The target is protein-L-isoaspartate O-methyltransferase from Sphingomonadales.

Target sequence: MSEVNFAEARRAMVTSQLRTSDVNDSAVVAAMLHLAREEFLPQNLRGGAYIDRPLPLGNGRAINPPLATGRILEEAQIVAGEKVLLAGDATGYTAALLDILGANVTVVDGNARPDTVPASVNWVQGKAGEGHAAGAPYDVIVIDGAVDALPDALLAQLAEGGRVVTGLNDRGVVRLVTGRKVADSIGFLRVIDMDMVPAAGFEAKAAEFSF

Starting minibinder sequence: QRTEDEELAEDSIELARRLARRERANGGSDKAASESFRKFLESVLEFAREYAPDEDDIEAFLAAFNN

Predicted structure:
């Protein structure tokens, strides 16, 4: 096995994956240049941290490739101080990126807070699809992965005029979508077709046979 | 391209300041906050040095660094 220079791989990720595929927001680029993605992974998986492909983590969970996370953050257009709910986070990587971008981050995930996640992130152990009502309403809801539908609890916890960015799986086609809450409802705008991993913390719904 | 580098420098400085403020808020020393600031900007500076088209772009980035 060759030694991996993670810093070089991280910089190459920006030029070869992000900027070539419409991740151009300077704050997102700076955050992704700074944060050592490999430190959020199990030791044996670190060699694949910057490969432009989903990375299986075990136990049926996976993390999006850097480009998918970057495009989600590009579309989220985080403004410092916004209240953001991150529904599911398999590693803490996306939570830490949102924190760097200045969001007031609440994460809901079935796993305990990873050591790499800053203390400023409000990590709530729970079911991602149920959100965290005590922190509602949220200005932005982010799902770094694909879901079959936005759970009603998350829509209810989104502020009026607030936005959602997620992957949406429609009969096997995954699309990056964004949506804004108006008058207690949400319509999604399709941004691009983009394969994504199943969103962390939503696996129990998939096992309930959504066919 | 030069405009993108200027935006990167400006956003990087703002993010680095936020991280330093966050370090102090978490009970860190002024020294720890300064180190957090420096490490953030060094990550971005290393990118700029490696992928900048010429020395003028690097100078623009460093000038933003000193403000």
């Amino acid at each position: 096995m060759s030694e991996v220079n993670f810093a070089e791989a991280r910089r190459a990720m920006v030029t070869s994956q992000l900027r070539t595929s419409d991740v151009n927001d300077s704050a997102v680029v700076a955050a992704m240049l700074h944060l050592a993605r490999e430190e959020f992974l199990p030791q044996n998986l670190r060699g694949g941290a910057y490969i432009d492909r989903p990375l299986p983590l075990g136990n049926g969970r996976a993390i999006n490739p850097p480009l998918a996370t970057g495009r989600i953050l590009e579309e989220a257009q985080i403004v410092a101080g916004e209240k953001v709910l991150l529904a599911g986070d398999a590693t803490g990587y996306t939570a830490a990126l949102l924190d760097i971008l200045g969001a007031n981050v609440t994460v809901v995930d079935g796993n305990a807070r990873p050591d790499t996640v800053p203390a400023s992130v409000n990590w709530v152990q729970g079911k991602a699809g149920e959100g965290h009502a005590a922190g509602a309403p949220y200005d932005v809801i982010v799902i770094d992965g694909a879901v079959d539908a936005l759970p009603d609890a998350l829509l209810a916890q989104l502020a009026e005029g607030g936005r959602v960015v997620t992957g949406l799986n429609d009969r096997g086609v995954v699309r990056l979508v964004t949506g804004r809450k108006v008058a207690d409802s949400i319509g999604f705008l399709r941004v691009i077709d983009m394969d994504m991993v199943p969103a962390a913390g939503f696996e129990a719904k998939a096992a309930e046979f959504s066919f | 391209q030069r405009t993108e580098d200027e935006e990167l420098a400006e956003d990087s400085i703002e993010l680095a300041r936020r991280l330093a403020r966050r370090e102090r808020a978490n009970g860190g020393s002024d020294k720890a906050a300064s180190e957090s600031f420096r490490k953030f900007l060094e990550s971005v500076l290393e990118f700029a040095r490696e992928y900048a088209p010429d020395e003028d772009d690097i100078e623009a980035f460093l000038a933003a660094f000193n403000n």

All structures and binding effects here are computed predictions, and it would take experiments to confirm them.

## Round 1: R22E

Is R22E predicted to impair binding? Yes, severely. Arg22, on the binder's first helix, forms a salt bridge with the target's Asp99 and a hydrogen bond to its Ser120. With glutamate there, the model finds no convincing way to dock the binder. Reversing the charge probably turns attraction to Asp99 into repulsion, and Arg22 stays.

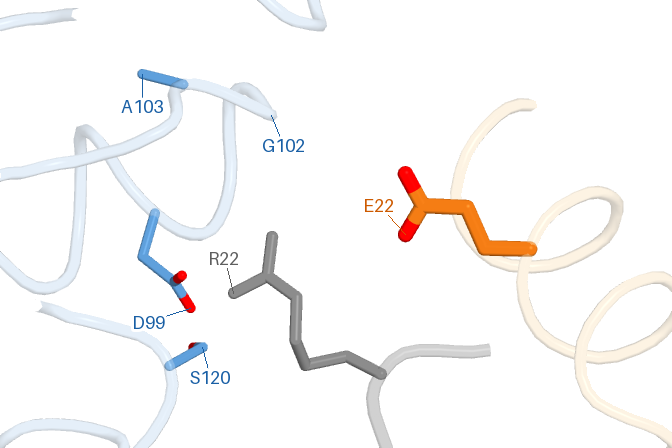
R22E laid onto the earlier pose near Asp99 and Ser120, with the old side chain gray, the new one orange and target residues blue. The close-ups each come from a single predicted structure, whose polar contacts are dashed; the text goes by what most predictions agree on, which may be fewer bonds.

## Round 2: F47Y

Does F47Y bring stronger predicted binding than the starting design? Yes, it does. Phe47, on the binder's second helix, packs against the target's Arg11, Val14, Thr15, Arg19 and Leu33. Tyrosine keeps all of these except Arg19. Its hydroxyl may suit this partly polar patch, though no new contact explains the gain. F47Y is carried forward.

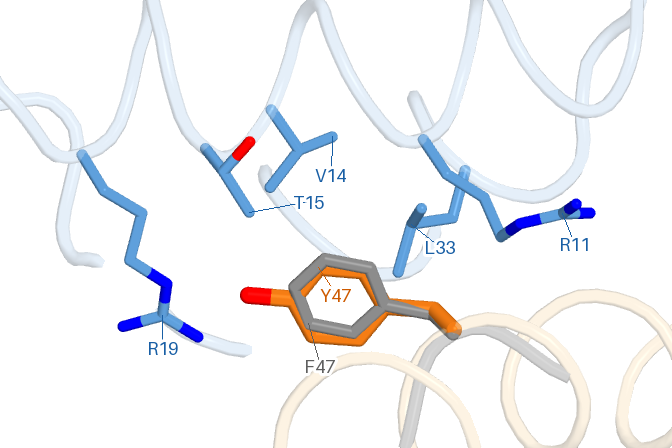
F47Y among the target's Arg11, Val14, Thr15, Arg19 and Leu33.

## Round 3: Y51W

What's the computed verdict on Y51W? Unfavorable: much weaker binding than the best design so far. Tyr51, a turn further along the second helix, rests on the target's Arg11 and Thr15. Tryptophan loses Arg11 and only grazes Thr15, which suggests the larger ring fits poorly. The binder's Glu50 no longer sits near the like-charged Glu8 of the target, but that does not rescue the mutation. Tyr51 stays.

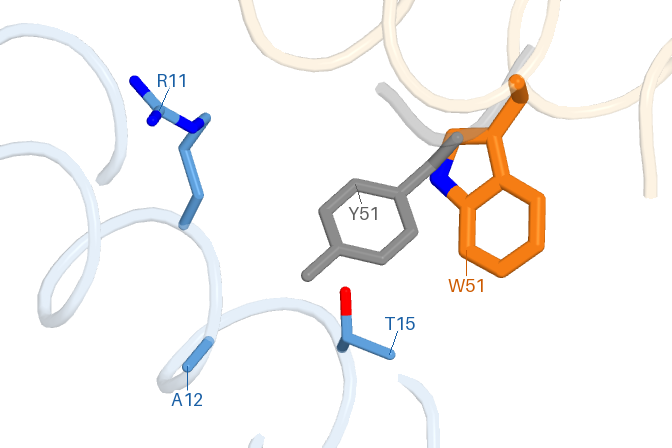
Y51W beside the target's Arg11, Ala12 and Thr15.

## Round 4: E7V

Does E7V reduce predicted binding? Yes, it reduces it. Glu7, early in the binder's first helix, only brushes the target's Ser26, and valine does the same, so the contacts don't explain the loss. One possibility is that valine, which favors helices less than glutamate does, unsettles this end of the binder. Glu7 is kept.

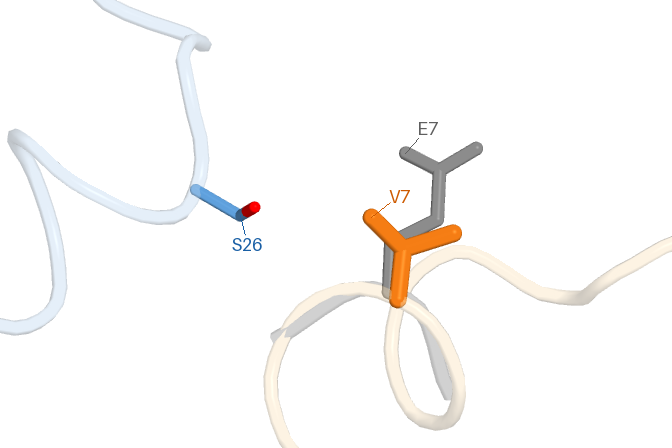
E7V next to the target's Ser26.

## Round 5: Y47D

Should we expect Y47D to weaken or strengthen the binder's grip? To weaken it, and by a lot. The binder's Tyr47 lies against the target's Arg11, Val14, Thr15 and Leu33, while the aspartate variant has no dependable docked position. A short, charged side chain probably cannot replace the ring's broad packing surface, even with an arginine nearby. Tyr47 stays.

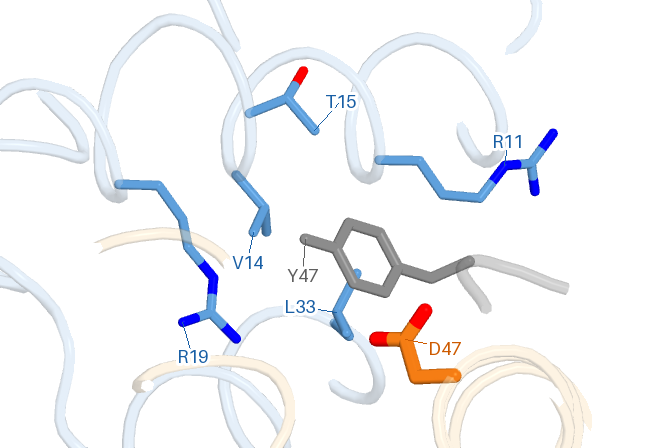
Y47D laid onto the earlier pose, with the target's Arg11, Val14, Thr15, Arg19 and Leu33.

## Round 6: D30T

Does D30T impair binding in the model? No, it improves it. Position 30 lies in the loop between the binder's helices, and neither residue holds a steady target contact in this comparison. The binder as a whole shifts, however. Its Leu8 gains packing on the target's Leu33 and loses it on Ser26, its Ser12 gains a hydrogen bond to His34, and its Leu15 settles against Ala30. The binder's Arg18 leaves the target's Gly102, and its Asp11 no longer sits near the like-charged Asp25.

Removing a negative charge near the target's Asp115 may be what allows this new seating. D30T is carried forward.

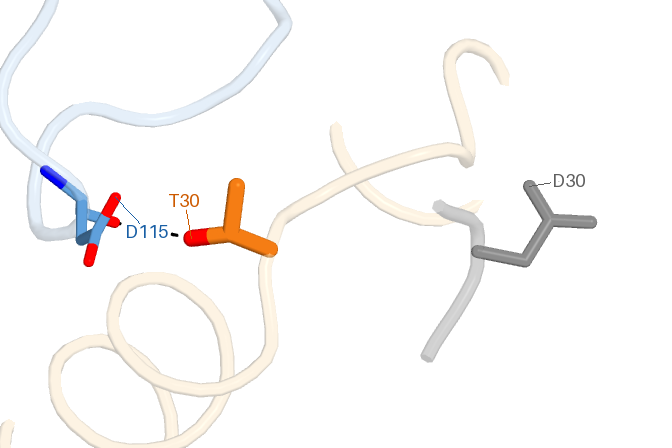
D30T near the target's Asp115, with the old binder laid onto the new pose.

## Round 7: L15K

Does L15K give stronger predicted binding than the best design so far? No, binding weakens sharply. Leu15, in the middle of the binder's first helix, nestles against the target's Ala30, Ala31 and Ile100. With lysine, no reliable complex emerges. The likely cause is the cost of burying a charge among nonpolar side chains. Leu15 stays.

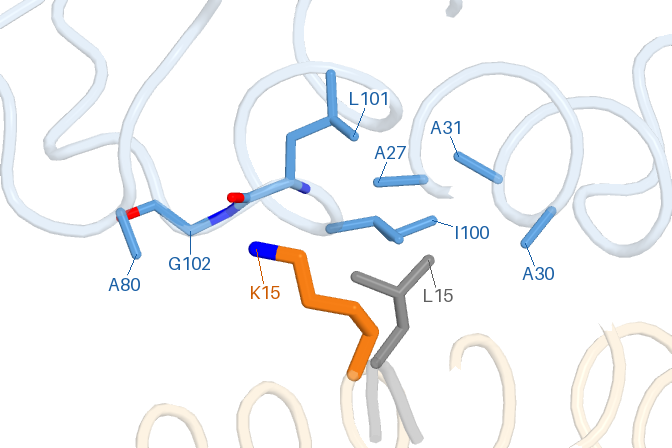
L15K laid onto the earlier pose, near target residues including Ala27, Ala30, Ala31 and Ile100.

## Round 8: T30N

Where does the prediction come down on T30N? It is indifferent, showing no real change. The binder's Thr30 has no lasting target contact here, and asparagine only skims the target's Asp115 and Val117. Both residues are polar and uncharged, which fits the idea that shedding aspartate's charge matters more than the exact replacement. Thr30 is kept.

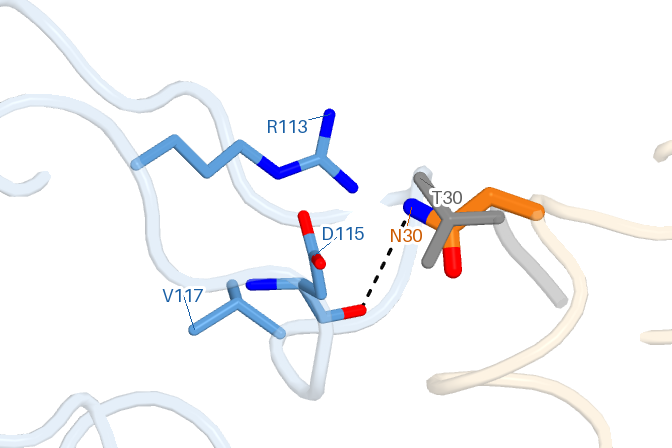
T30N near the target's Arg113, Asp115 and Val117.

## Round 9: K39E

Is K39E expected to reduce binding? Yes, it is. Lys39, on the binder's second helix, forms a salt bridge with the target's Glu39, which happens to share its number. A glutamate on the binder loses that bridge and finds no steady partner. Nearby, the binder's Phe40 loses its packing on the target's Leu35, and its Ser43 on His34, so charge repulsion may be loosening this stretch of helix. Lys39 stays.

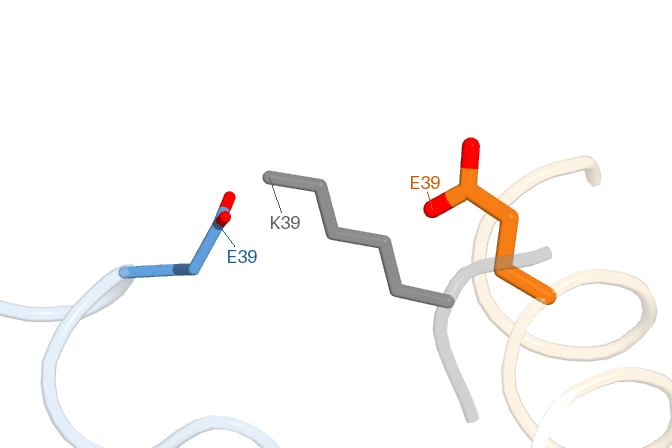
The binder's K39E mutation opposite the target's Glu39.

## Round 10: R22K

Does R22K loosen or tighten the modelled grip? Neither, it is essentially unchanged. The binder's Arg22 now forms a salt bridge with the target's Asp99 and a hydrogen bond to that residue's backbone. Lysine instead hydrogen-bonds to Asn104 and to the backbone of Gly102 and Ala103, while packing on Gly102. Taken with R22E, this suggests that the site suits a positive hydrogen-bond donor but offers it a choice of partners. Arg22 is kept.

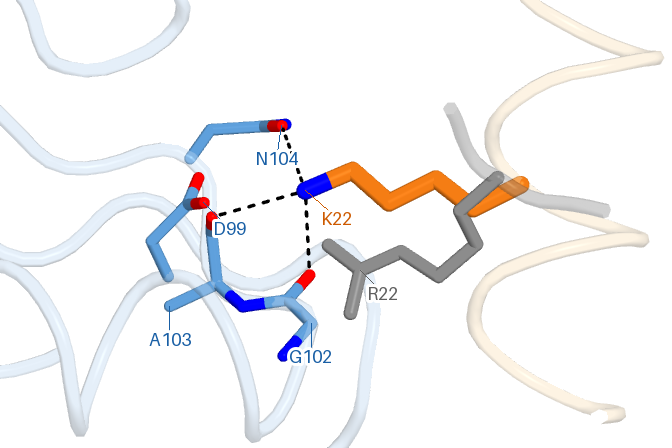
R22K with the target's Asp99, Gly102, Ala103 and Asn104, the old binder laid onto the new pose.

## Round 11: L15V

Does L15V impair predicted binding? Yes, binding suffers. The binder's Leu15 reaches the target's Ala30, Ala31 and Ile100, whereas the shorter valine keeps Ala30, picks up Ala27 and loses the other two. The penalty is milder than with lysine, so nonpolar character seems to help, with leucine's length needed to span the patch. Leu15 stays.

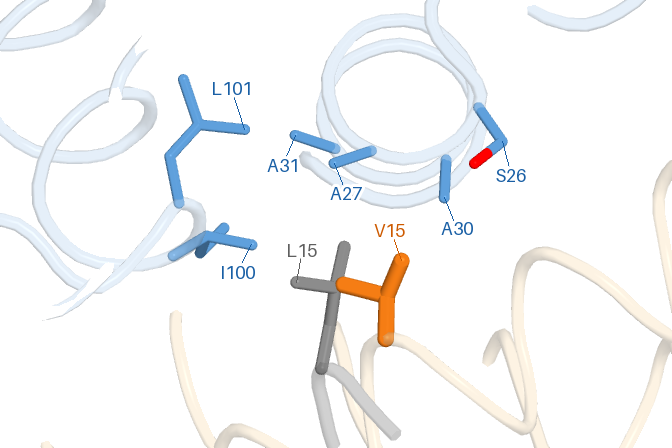
L15V near target residues including Ala27, Ala30, Ala31 and Ile100.

## Round 12: Y47L

Does Y47L lead to stronger computed binding than the best design so far? No, it is far weaker. In the current pose, the binder's Tyr47 packs against the target's Arg11, Leu33 and His34. With leucine, the model cannot settle on a bound arrangement. Phenylalanine and tyrosine both dock while aspartate and leucine do not, which points to a need for an aromatic ring beyond simple hydrophobicity. Tyr47 stays.

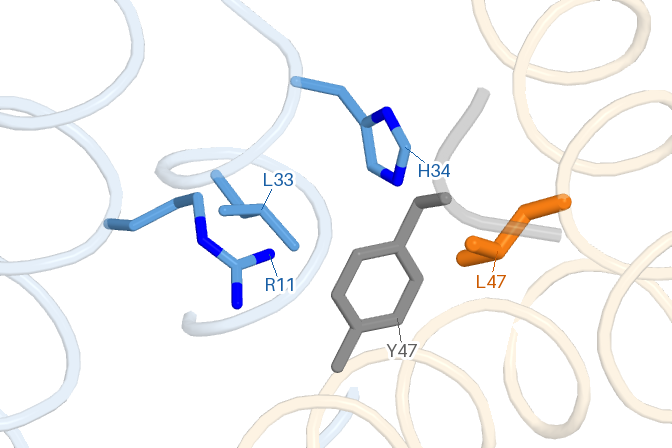
Y47L beside the target's Arg11, Leu33 and His34.

## Round 13: S29V

What's the predicted verdict on S29V? Indifferent: binding is about the same. Ser29 sits in the binder's loop without a consistent target contact, and valine makes none either. A more hydrophobic side chain presumably has little to offer with nothing to pack against. Ser29 is kept.

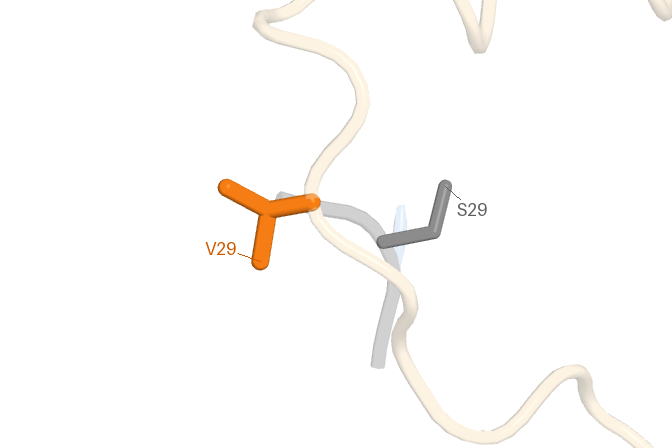
S29V with the old binder laid onto the new pose, and no target residue close enough to draw.

## Round 14: F40A

Does F40A reduce binding in the prediction? Yes, greatly. Phe40, on the binder's second helix, spans the target's His34, Leu35 and Ile100, and alanine reaches only His34. Further away, the salt bridge between the binder's Glu4 and the target's Arg19 also disappears. Removing the ring probably leaves a hydrophobic gap and lets the binder sit less snugly overall. Phe40 stays.

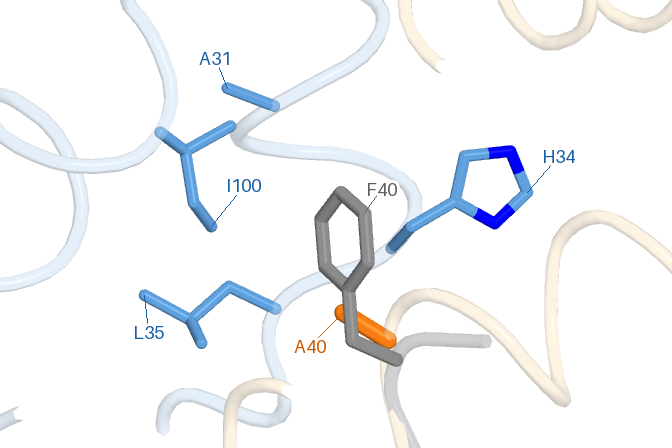
F40A with the target's Ala31, His34, Leu35 and Ile100.

## Round 15: D11T

Is D11T likely to weaken or strengthen the grip? The model says it strengthens it. Asp11, on the binder's first helix, packs against the target's Ser26 and hydrogen-bonds to it. Threonine preserves both interactions and adds packing on Ala27 and Ala30. It seems well matched to this border between polar and nonpolar surface, offering a hydroxyl for the serine and a methyl group for the alanines. D11T is carried forward.

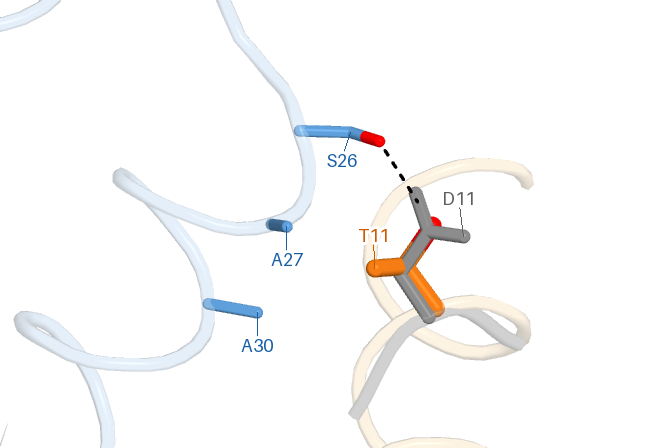
D11T against the target's Ser26, Ala27 and Ala30.

## Round 16: S12Y

Is S12Y expected to impair binding? Yes, heavily. Ser12, on the binder's first helix, sits against the target's His34 and hydrogen-bonds to it. The tyrosine variant yields no trustworthy docked structure. Although tyrosine also carries a hydroxyl, its ring is probably too bulky for a spot so close to the target's helix. Ser12 stays.

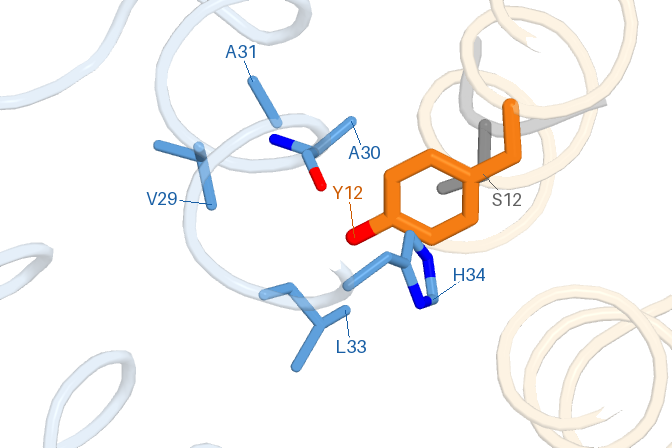
S12Y laid onto the earlier pose, near the target's Val29, Ala30, Ala31, Leu33 and His34.

## Round 17: K39R

Does K39R bring stronger predicted binding than the best design so far? No, the two are about level. The binder's Lys39 packs on the target's Glu39 and forms a salt bridge with it, and arginine does both as well. Alongside K39E, this suggests that positive charge is what counts here. Lys39 is kept.

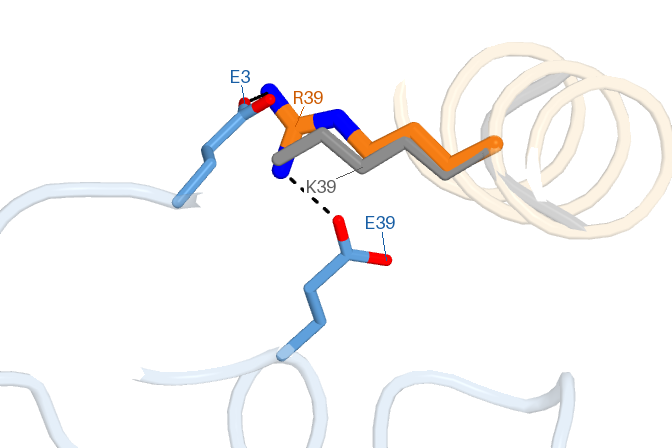
K39R with the target's Glu3 and Glu39.

## What this target wants

The best design overall combines F47Y, D30T and D11T. It is predicted to bind far better than the starting design, and its interface is modelled with confidence.

Final sequence: QRTEDEELAETSIELARRLARRERANGGSTKAASESFRKFLESVLEYAREYAPDEDDIEAFLAAFNN

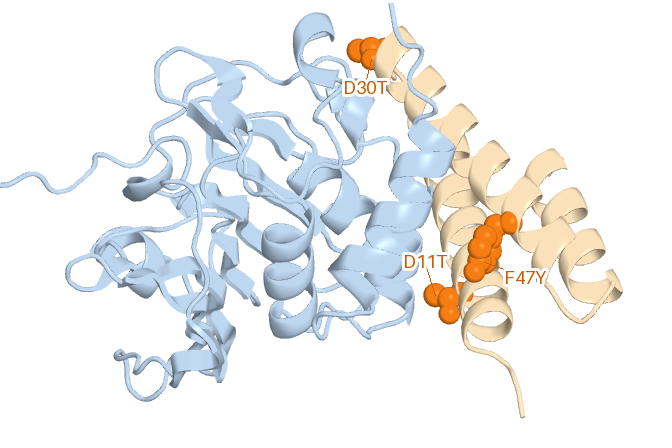
The final complex, with the target pale blue, the binder pale orange and the side chains that differ from the start as orange spheres.

The predictions favor a well-fitted hydrophobic center. On the binder, that means leucine at 15 against the target's Ala30, Ala31 and Ile100, and phenylalanine at 40 against His34, Leu35 and Ile100. Binder position 47 does best with an aromatic ring over the target's Arg11 and Leu33, preferably tyrosine, and at 51 tyrosine is favored over tryptophan.

Beside that center, they favor small hydroxyl-bearing residues on the binder: Thr11 for the target's Ser26 and neighboring alanines, and Ser12 for its His34. Binder positions 22 and 39 suit either lysine or arginine, near the target's Asp99 and Glu39 respectively. In the binder's loop, position 29 accepts serine or valine, while 30 prefers an uncharged polar residue. In the final model, Thr30 hydrogen-bonds to the backbone of the target's Asp115.

The predictions argue against negative charge at binder positions 22, 30, 39 and 47, lysine at 15, smaller side chains at 15, 40 and 47, and extra bulk at 12 and 51. They also favor glutamate over valine at 7, a reminder that a residue can matter even when it hardly meets the target.